Minibinder design against Salvia C1q-binding protein

The starting design is an 82-residue, three-helix minibinder that lays its second helix across strands and loops of the target, the mitochondrial complement component 1 Q subcomponent-binding protein from Salvia. All structures and binding effects here come from computation, not measurement.

Target sequence: MFRAVASSSCRLIPAAFRASAYGRRISTAPAHSMLAKALDSKIKHITQSRPVAPPEFPFEIEHPLGGDVSMTRELDGEEIEIEVKLVDEESNSNSSVCLEIDIYKPDGKSMNFEATASANDIVIQKLTTRDGDYKVICSEMCIEPESELQTVLGEFLHARGIEKSVAAFLCDYTLWNSQKSNRHDVEILEKMKKVITDW

Starting design: SKIEKVADFLEKEAEEIFKEVEKAKNAEEYRYLILESFKLRRAVRRNEKRVPDKDKNKERLERIYEKLEKAYYYLYLLLLLQ

The predicted pose of the binder on its target:
């Protein structure tokens, strides 16, 4: 499923850059090595502070832009896509996230859930159903926090891996990812290191 | 066919993004198009998986996916150079 990150960086660096290093390796190797070591140190620092996913974490994480976190999973023919955003209001101690959950069936039907998650709770706020990828909304329902539907819909999401331990992790992870030093920097630094190493 | 109609739709959406990429001039536009290309790339992949290997539309969608991937990284680099 996930192929974009792995395929993009290696193909952009011609083999000629590696070959050209033979005669110049001694004269450029100290500066080249120092830069690579500095990048490795930065990557290790950021990675060491990264929240650890729960055991058997079922989703694949991507970082589309800035502090946004995106996750995907395939389960029993369903494609599940989750967009995660910090609730960026009020309190810095308020570790909660907004979830936009899309579940796509093989026949093209889909469901969209809007929810807010914290370490202890997932509250579903809206459910939309569609009879096609970018087509007709069949139903749309706002769901009150105290609705009896919270239990049933919560169990539906839980069966697909969207449950409290995942929510708790996402709160920590999305906060970690939103900090300037942590966000997309790891991915960019790894690409820079690859370019330098293959130079 | 249903596959062809979906492919036509996804191709049309991608071409709109590519037109906007040519016009994009500032960070706000780059951010918007980065997110749009990311989302459409996923929709293209999701549908490409459902196309039989021998159907012409599978290769068509693979090409669209690759173009959207390139647009995503190109825009991201432009944003970082701001």
């Amino acid at each position: 499923m996930f192929r974009a990150v792995a395929s993009s960086s290696c193909r952009l660096i011609p083999a000629a850059f590696r070959a050209s290093a033979y005669g110049r390796r001694i004269s450029t190797a100290p500066a080249h090595s120092m830069l690579a070591k500095a990048l490795d140190s930065k990557i290790k620092h950021i990675t060491q502070s990264r929240p650890v996913a729960p055991p058997e974490f079922p989703f694949e994480i991507e970082h589309p832009l800035g502090g946004d976190v995106s996750m995907t999973r395939e389960l029993d023919g369903e494609e599940i896509e989750i967009e995660v955003k910090l609730v960026d209001e009020e309190s810095n101690s308020n570790s909660s996230v907004c979830l936009e959950i899309d579940i796509y069936k093989p026949d093209g039907k889909s469901m969209n859930f809007e929810a807010t998650a914290s370490a202890n709770d997932i509250v579903i706020q809206k459910l939309t159903t569609r009879d096609g990828d970018y087509k007709v909304i069949c139903s749309e329902m706002c769901i009150e926090p105290e609705s009896e539907l919270q239990t049933v819909l919560g169990e539906f999401l839980h069966a697909r891996g969207i449950e409290k331990s995942v929510a708790a992790f996402l709160c920590d992870y999305t906060l970690w990812n939103s900090q300037k030093s942590n966000r997309h920097d790891v991915e960019i630094l790894e690409k820079m290191k690859k370019v330098i190493t293959d130079w | 066919s249903k596959i062809e109609k979906v492919a036509d739709f996804l191709e049309k959406e991608a071409e709109e993004i590519f037109k906007e990429v040519e016009k994009a001039k500032n960070a706000e536009e780059y951010r918007y198009l980065i997110l749009e290309s990311f989302k459409l790339r996923r929709a293209v992949r999701r549908n490409e998986k459902r196309v039989p290997d021998k159907d012409k539309n599978k290769e068509r969608l693979e090409r669209i996916y690759e173009k959207l991937e390139k647009a995503y990284y190109y825009l991201y680099l432009l944003l970082l150079l701001q």

On helix 2, R31, I34, L35 and F38 cover the target's P64–L65 loop, while R42, R46 and K49 form salt bridges with target glutamates. Binder N47 hydrogen-bonds to target D133, and binder R50 to the backbone of target K105. Helix 1 rests against target Y134, and three tyrosines on helix 3 reach target P64, L65, H184 and K191. Each trial mutates the parent sequence, meaning the best design so far, and is compared with it.

Trial 1 makes R31Y, I34F, Y73E and L79V, and computed binding goes down sharply. In the parent, R31 and I34 lie against target L65, and Y73 hydrogen-bonds to target K191. Two new rings may crowd the L65 loop, but the variant cannot be placed reliably.

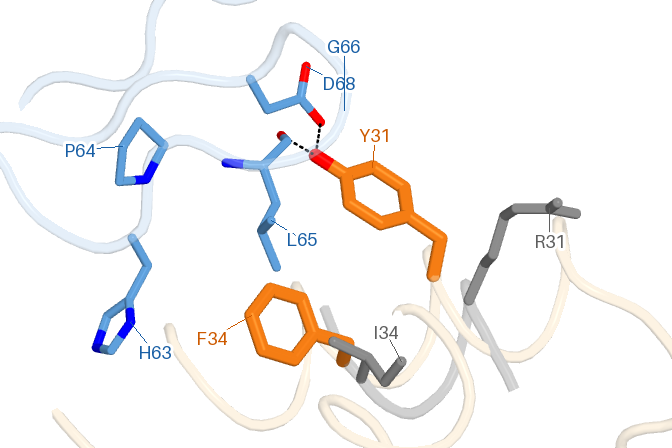
R31Y and I34F near target P64, L65 and G66, with old side chains gray, new ones orange and target residues blue. Only one of the repeated predictions is pictured each time, with dashes for its possible hydrogen bonds; the discussion ignores those that don't recur across predictions.

Trial 2, with L10Y, F38Q, A43V and Y76L, is predicted to bind far worse. It alters side chains that meet target Y134, P64 and L65. No dependable model of the complex results, so disrupted packing is only an inference.

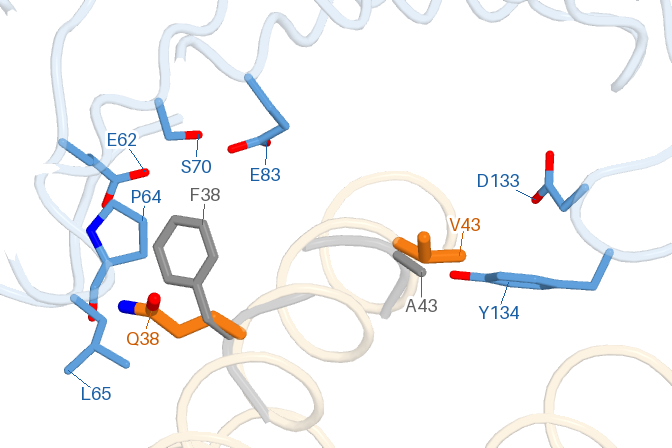
F38Q and A43V, overlaid on the parent's pose, with target E62, P64 and Y134.

In trial 3, F38L, L40D and R41Q are predicted to weaken binding. Only position 38 touches the target steadily, and leucine there keeps target P64 but no longer reaches E62 or S70. The binder shifts and loses its hydrogen bonds to target D133 and K105, perhaps because the ring helps seat helix 2.

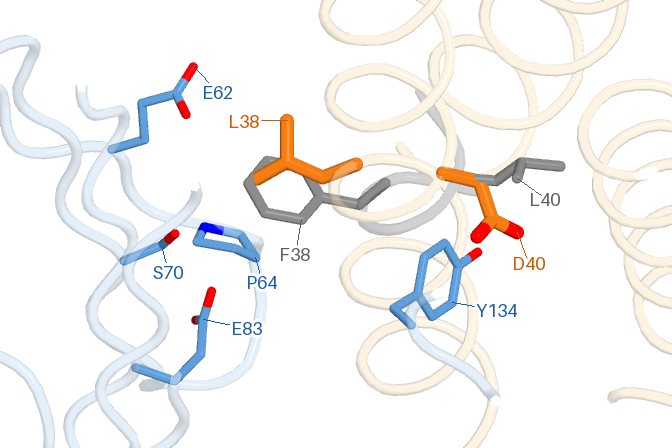
F38L and L40D with target E62, P64, S70 and Y134.

Trial 4 combines R42E, R50L, Y72K and Y76F, a set predicted to be very harmful. The parent's R42 pairs with target E62 and E83 and hydrogen-bonds to S70, so a glutamate would probably be repelled. The variant's placement is uncertain, and the other mutations may contribute.

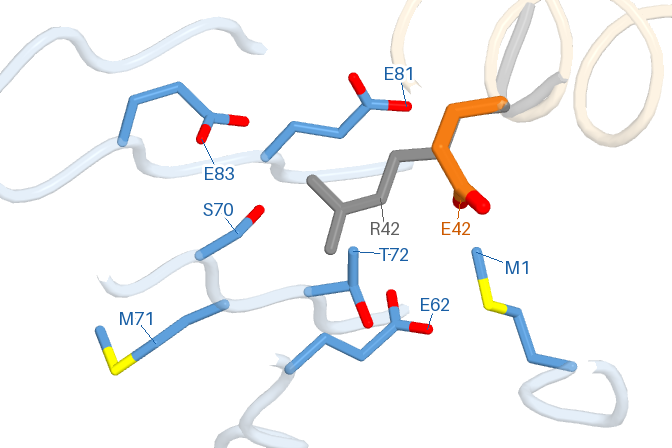
R42E, overlaid on the parent's pose, among target E62, S70, E81 and E83.

With N47D, Y72W, Y73F and L80F in trial 5, computed binding goes down. No clear binding position emerges. Aspartate would bring a like charge toward target D133, and phenylalanine at 73 lacks the hydroxyl for bonding to target K191; either could matter.

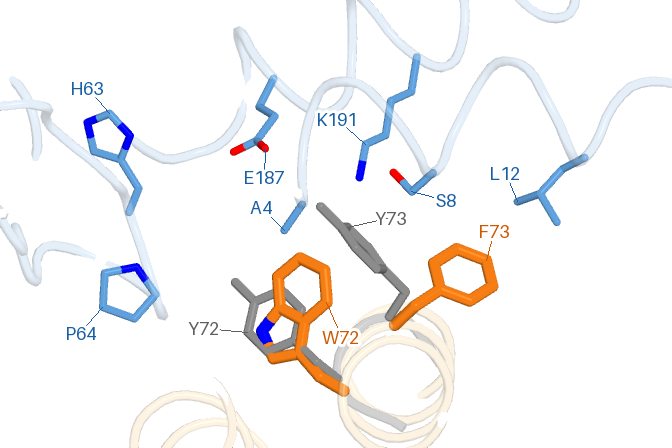
Y73F and Y72W, overlaid on the parent's pose, near target H63, P64 and K191.

Trial 6 introduces R31L, F38K, N47H and L80F and is predicted to weaken binding greatly. The parent's ring on target P64 gives way to a flexible, charged chain, and its hydrogen-bond partner for target D133 is replaced. Both are plausible costs, though the new contacts cannot be assigned.

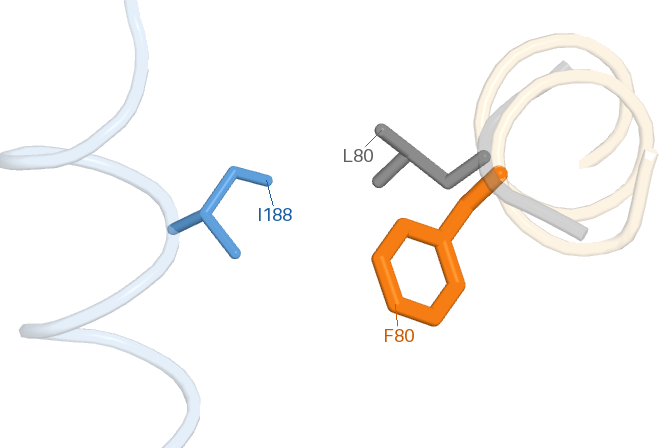
L80F, overlaid on the parent's pose, with target I188.

Trial 7 carries L35F, R41M, R46I and K49F and is predicted to bind much worse. Hydrophobic side chains cannot reproduce the salt bridges from binder R46 to target E81, or from binder K49 to target E74 and E79. That may be why the variant finds no convincing position.

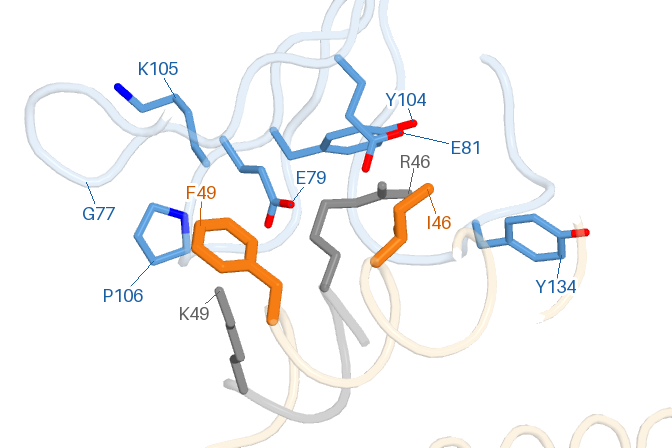
R46I and K49F near target E79, E81 and Y104.

Trial 8 makes N47R, R50W and L78Q, and computed binding goes up sharply. As the binder shifts, R47 turns the hydrogen bond with target D133 into a salt bridge and also bonds to the backbone of target P106. W50 gives up the backbone bond to target K105 but spreads its broad ring over target E79, Y104, K105 and P106. Position 78 has no lasting contact, so the other two mutations probably account for the gain, in unknown shares. All three enter the parent sequence.

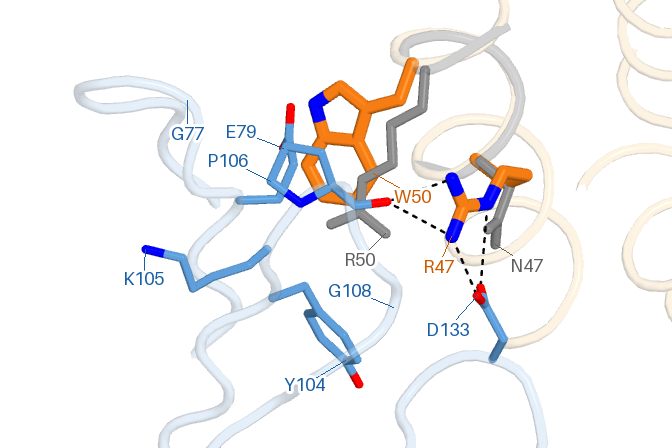
R50W and N47R near target Y104, P106 and D133, with the old binder overlaid on the new pose.

In trial 9, K2R, R42E and R46N are predicted to be strongly harmful. Both arginines that pair with target E62, E81 and E83 are removed, and an acid is added. Charge mismatch is the likely cause, although the modelled complex is unreliable.

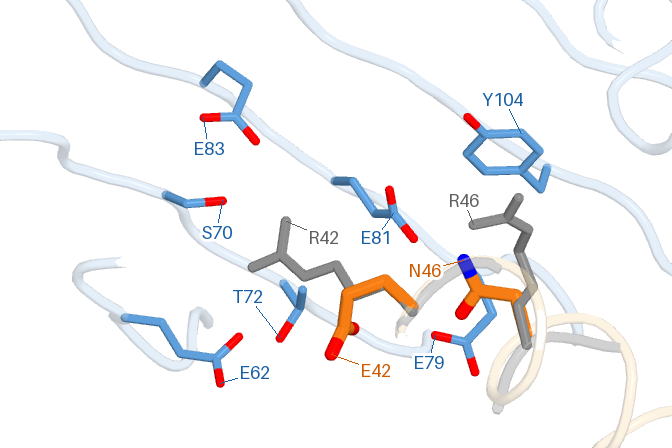
R42E and R46N, overlaid on the parent's pose, near target E62, E81 and E83.

Trial 10, with K19A, L35E, R42G and A71L, is predicted to bind far worse. Glycine offers nothing to target E62 and E83 and can loosen a helix, while glutamate at 35 puts a charge where leucine meets target L65. These remain inferences, since the variant has no well-defined position.

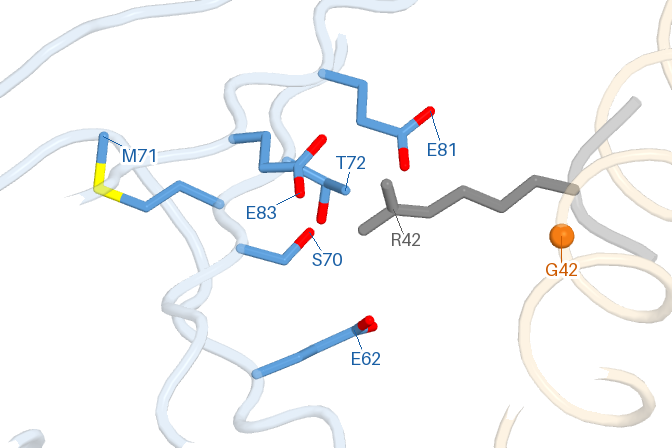
R42G near target E62, S70, T72 and E83.

Trial 11 brings V6I, Y32K, R42L and W50R, and computed binding drops steeply. Leucine at 42 lies against target E81 with none of the arginine's polar bonds, R50 retains only target P106, and position 6 leaves target D133 and Y134. The shifted binder gains a salt bridge from its R45 to target E62, apparently too little to compensate.

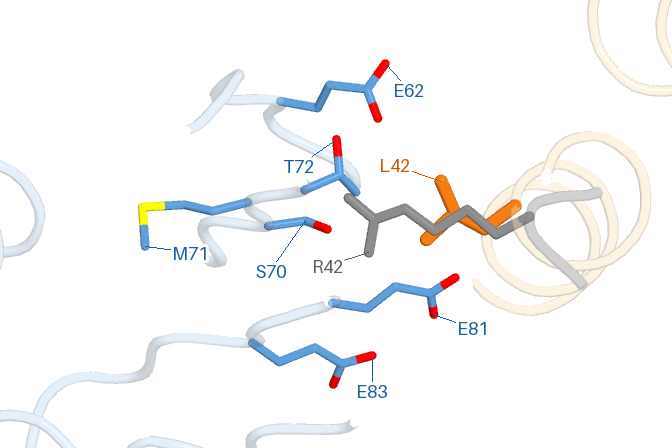
R42L near target E62, E81 and E83.

In trial 12, E15L, F18Y, F38W and A71K are predicted to weaken binding substantially. Tryptophan keeps target P64 and trades E62 for S70 and E83, while binder position 18 loses its contact with target F2. These modest changes do not readily explain so large a drop.

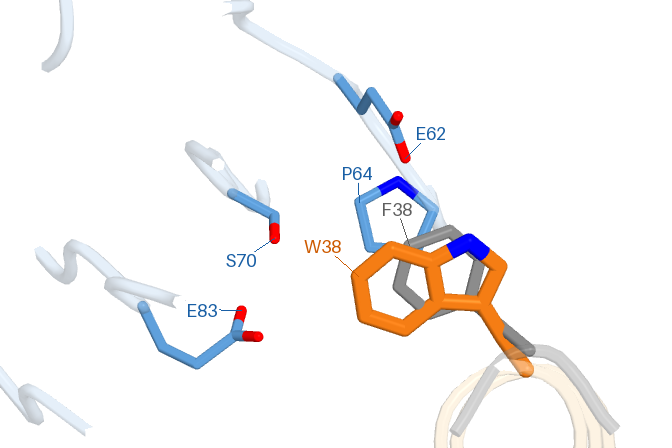
F38W with target E62, P64, S70 and E83.

Trial 13 combines K2R, N26T, V51A and K67R, a set predicted to be helpful. Lysine at 2 hydrogen-bonds to the backbone of target D107, whereas arginine forms salt bridges with target D131 and D133. Its broad, charged tip seems to suit that acidic loop, but it is not tested alone. The other new residues make no steady contact, and all four mutations join the parent sequence.

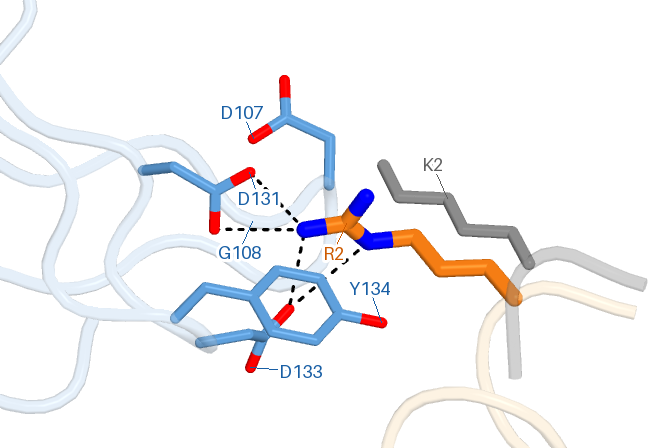
K2R near target D107, D131 and D133.

In trial 14, K70R, Y73D and Y76F are predicted to be harmless, with binding about unchanged. Aspartate swaps the tyrosine's packing and hydrogen bond for a salt bridge to target K191, and position 76 moves from target L65 and I188 to E187 and K191. Gains and losses appear to balance, and the parent sequence is kept.

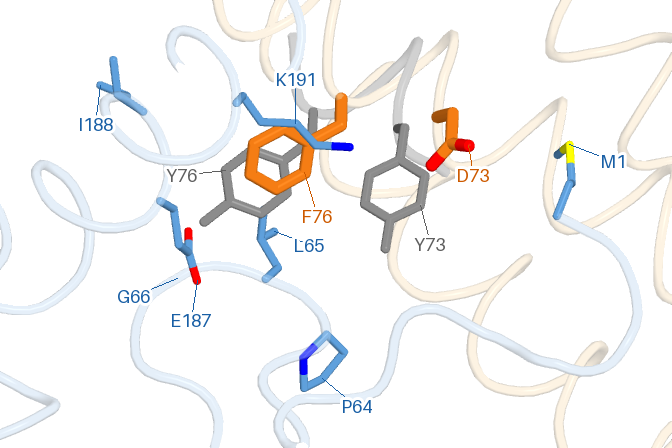
Y76F and Y73D near target L65, E187, I188 and K191.

Trial 15 makes E22Q, I34V and F38L and is predicted to bind much worse. Valine still meets target L65, but leucine at 38 again holds only target P64. The binder moves, its R2 loses target D133, and its V6 loses D133 and Y134. The resemblance to trial 3 points to F38L without isolating it.

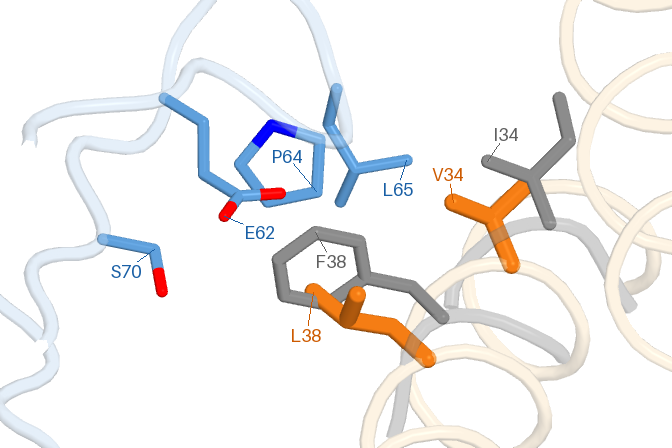
F38L and I34V with target E62, P64, L65 and S70.

With V44I, R47F and R67K in trial 16, computed binding falls a long way. Phenylalanine loses both of the arginine's links, to target D133 and the P106 backbone, and the displaced binder also loses the bond from its Y73 to target K191. Positions 44 and 67 have no stable contacts, making R47F the likeliest cause.

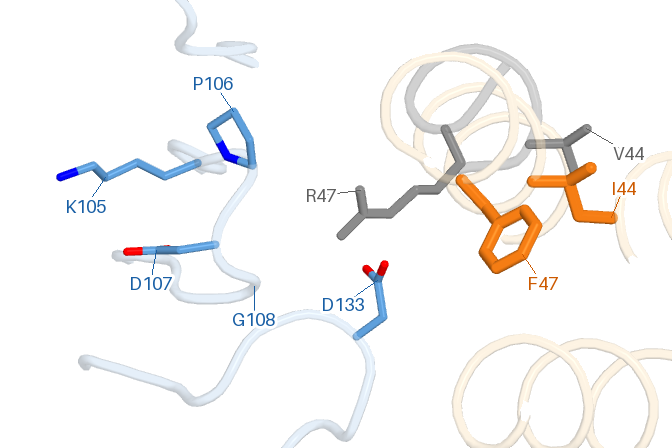
R47F and V44I near target P106 and D133.

The best design overall comes from trial 13. It carries K2R, N26T, N47R, R50W, V51A, K67R and L78Q, and is predicted to bind far better than the start, through a confidently modelled interface.

Final design: SRIEKVADFLEKEAEEIFKEVEKAKTAEEYRYLILESFKLRRAVRRREKWAPDKDKNKERLERIYERLEKAYYYLYLQLLLQ

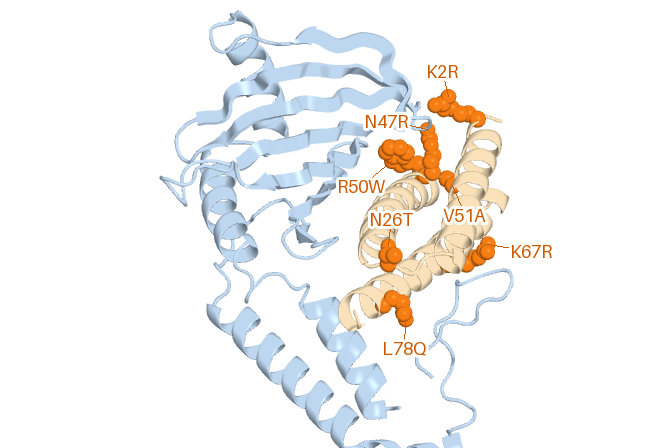
The final complex, with the target pale blue, the binder pale orange and side chains that differ from the start as orange spheres.

The predictions favor a binder that meets this target's acidic surface with long, positive side chains: R42 for target E62 and E83, R46 for E81, K49 for E74 and E79, and R2 and R47 for the loop holding D131 and D133. They also favor phenylalanine at binder position 38, backed by I34 and L35, on the target's P64–L65 loop, and tryptophan at 50 over target Y104 to P106. Binder V6 and F9 supply nonpolar cover for target Y134, and the helix 3 tyrosines complete the interface, with some latitude at 73 and 76. Because mutations come in groups, each preference is an inference. The changes to avoid are those that accompany weaker computed binding: acidic or uncharged residues at 42, loss of positive charge at 46, 47 or 49, and smaller, larger or polar replacements for F38.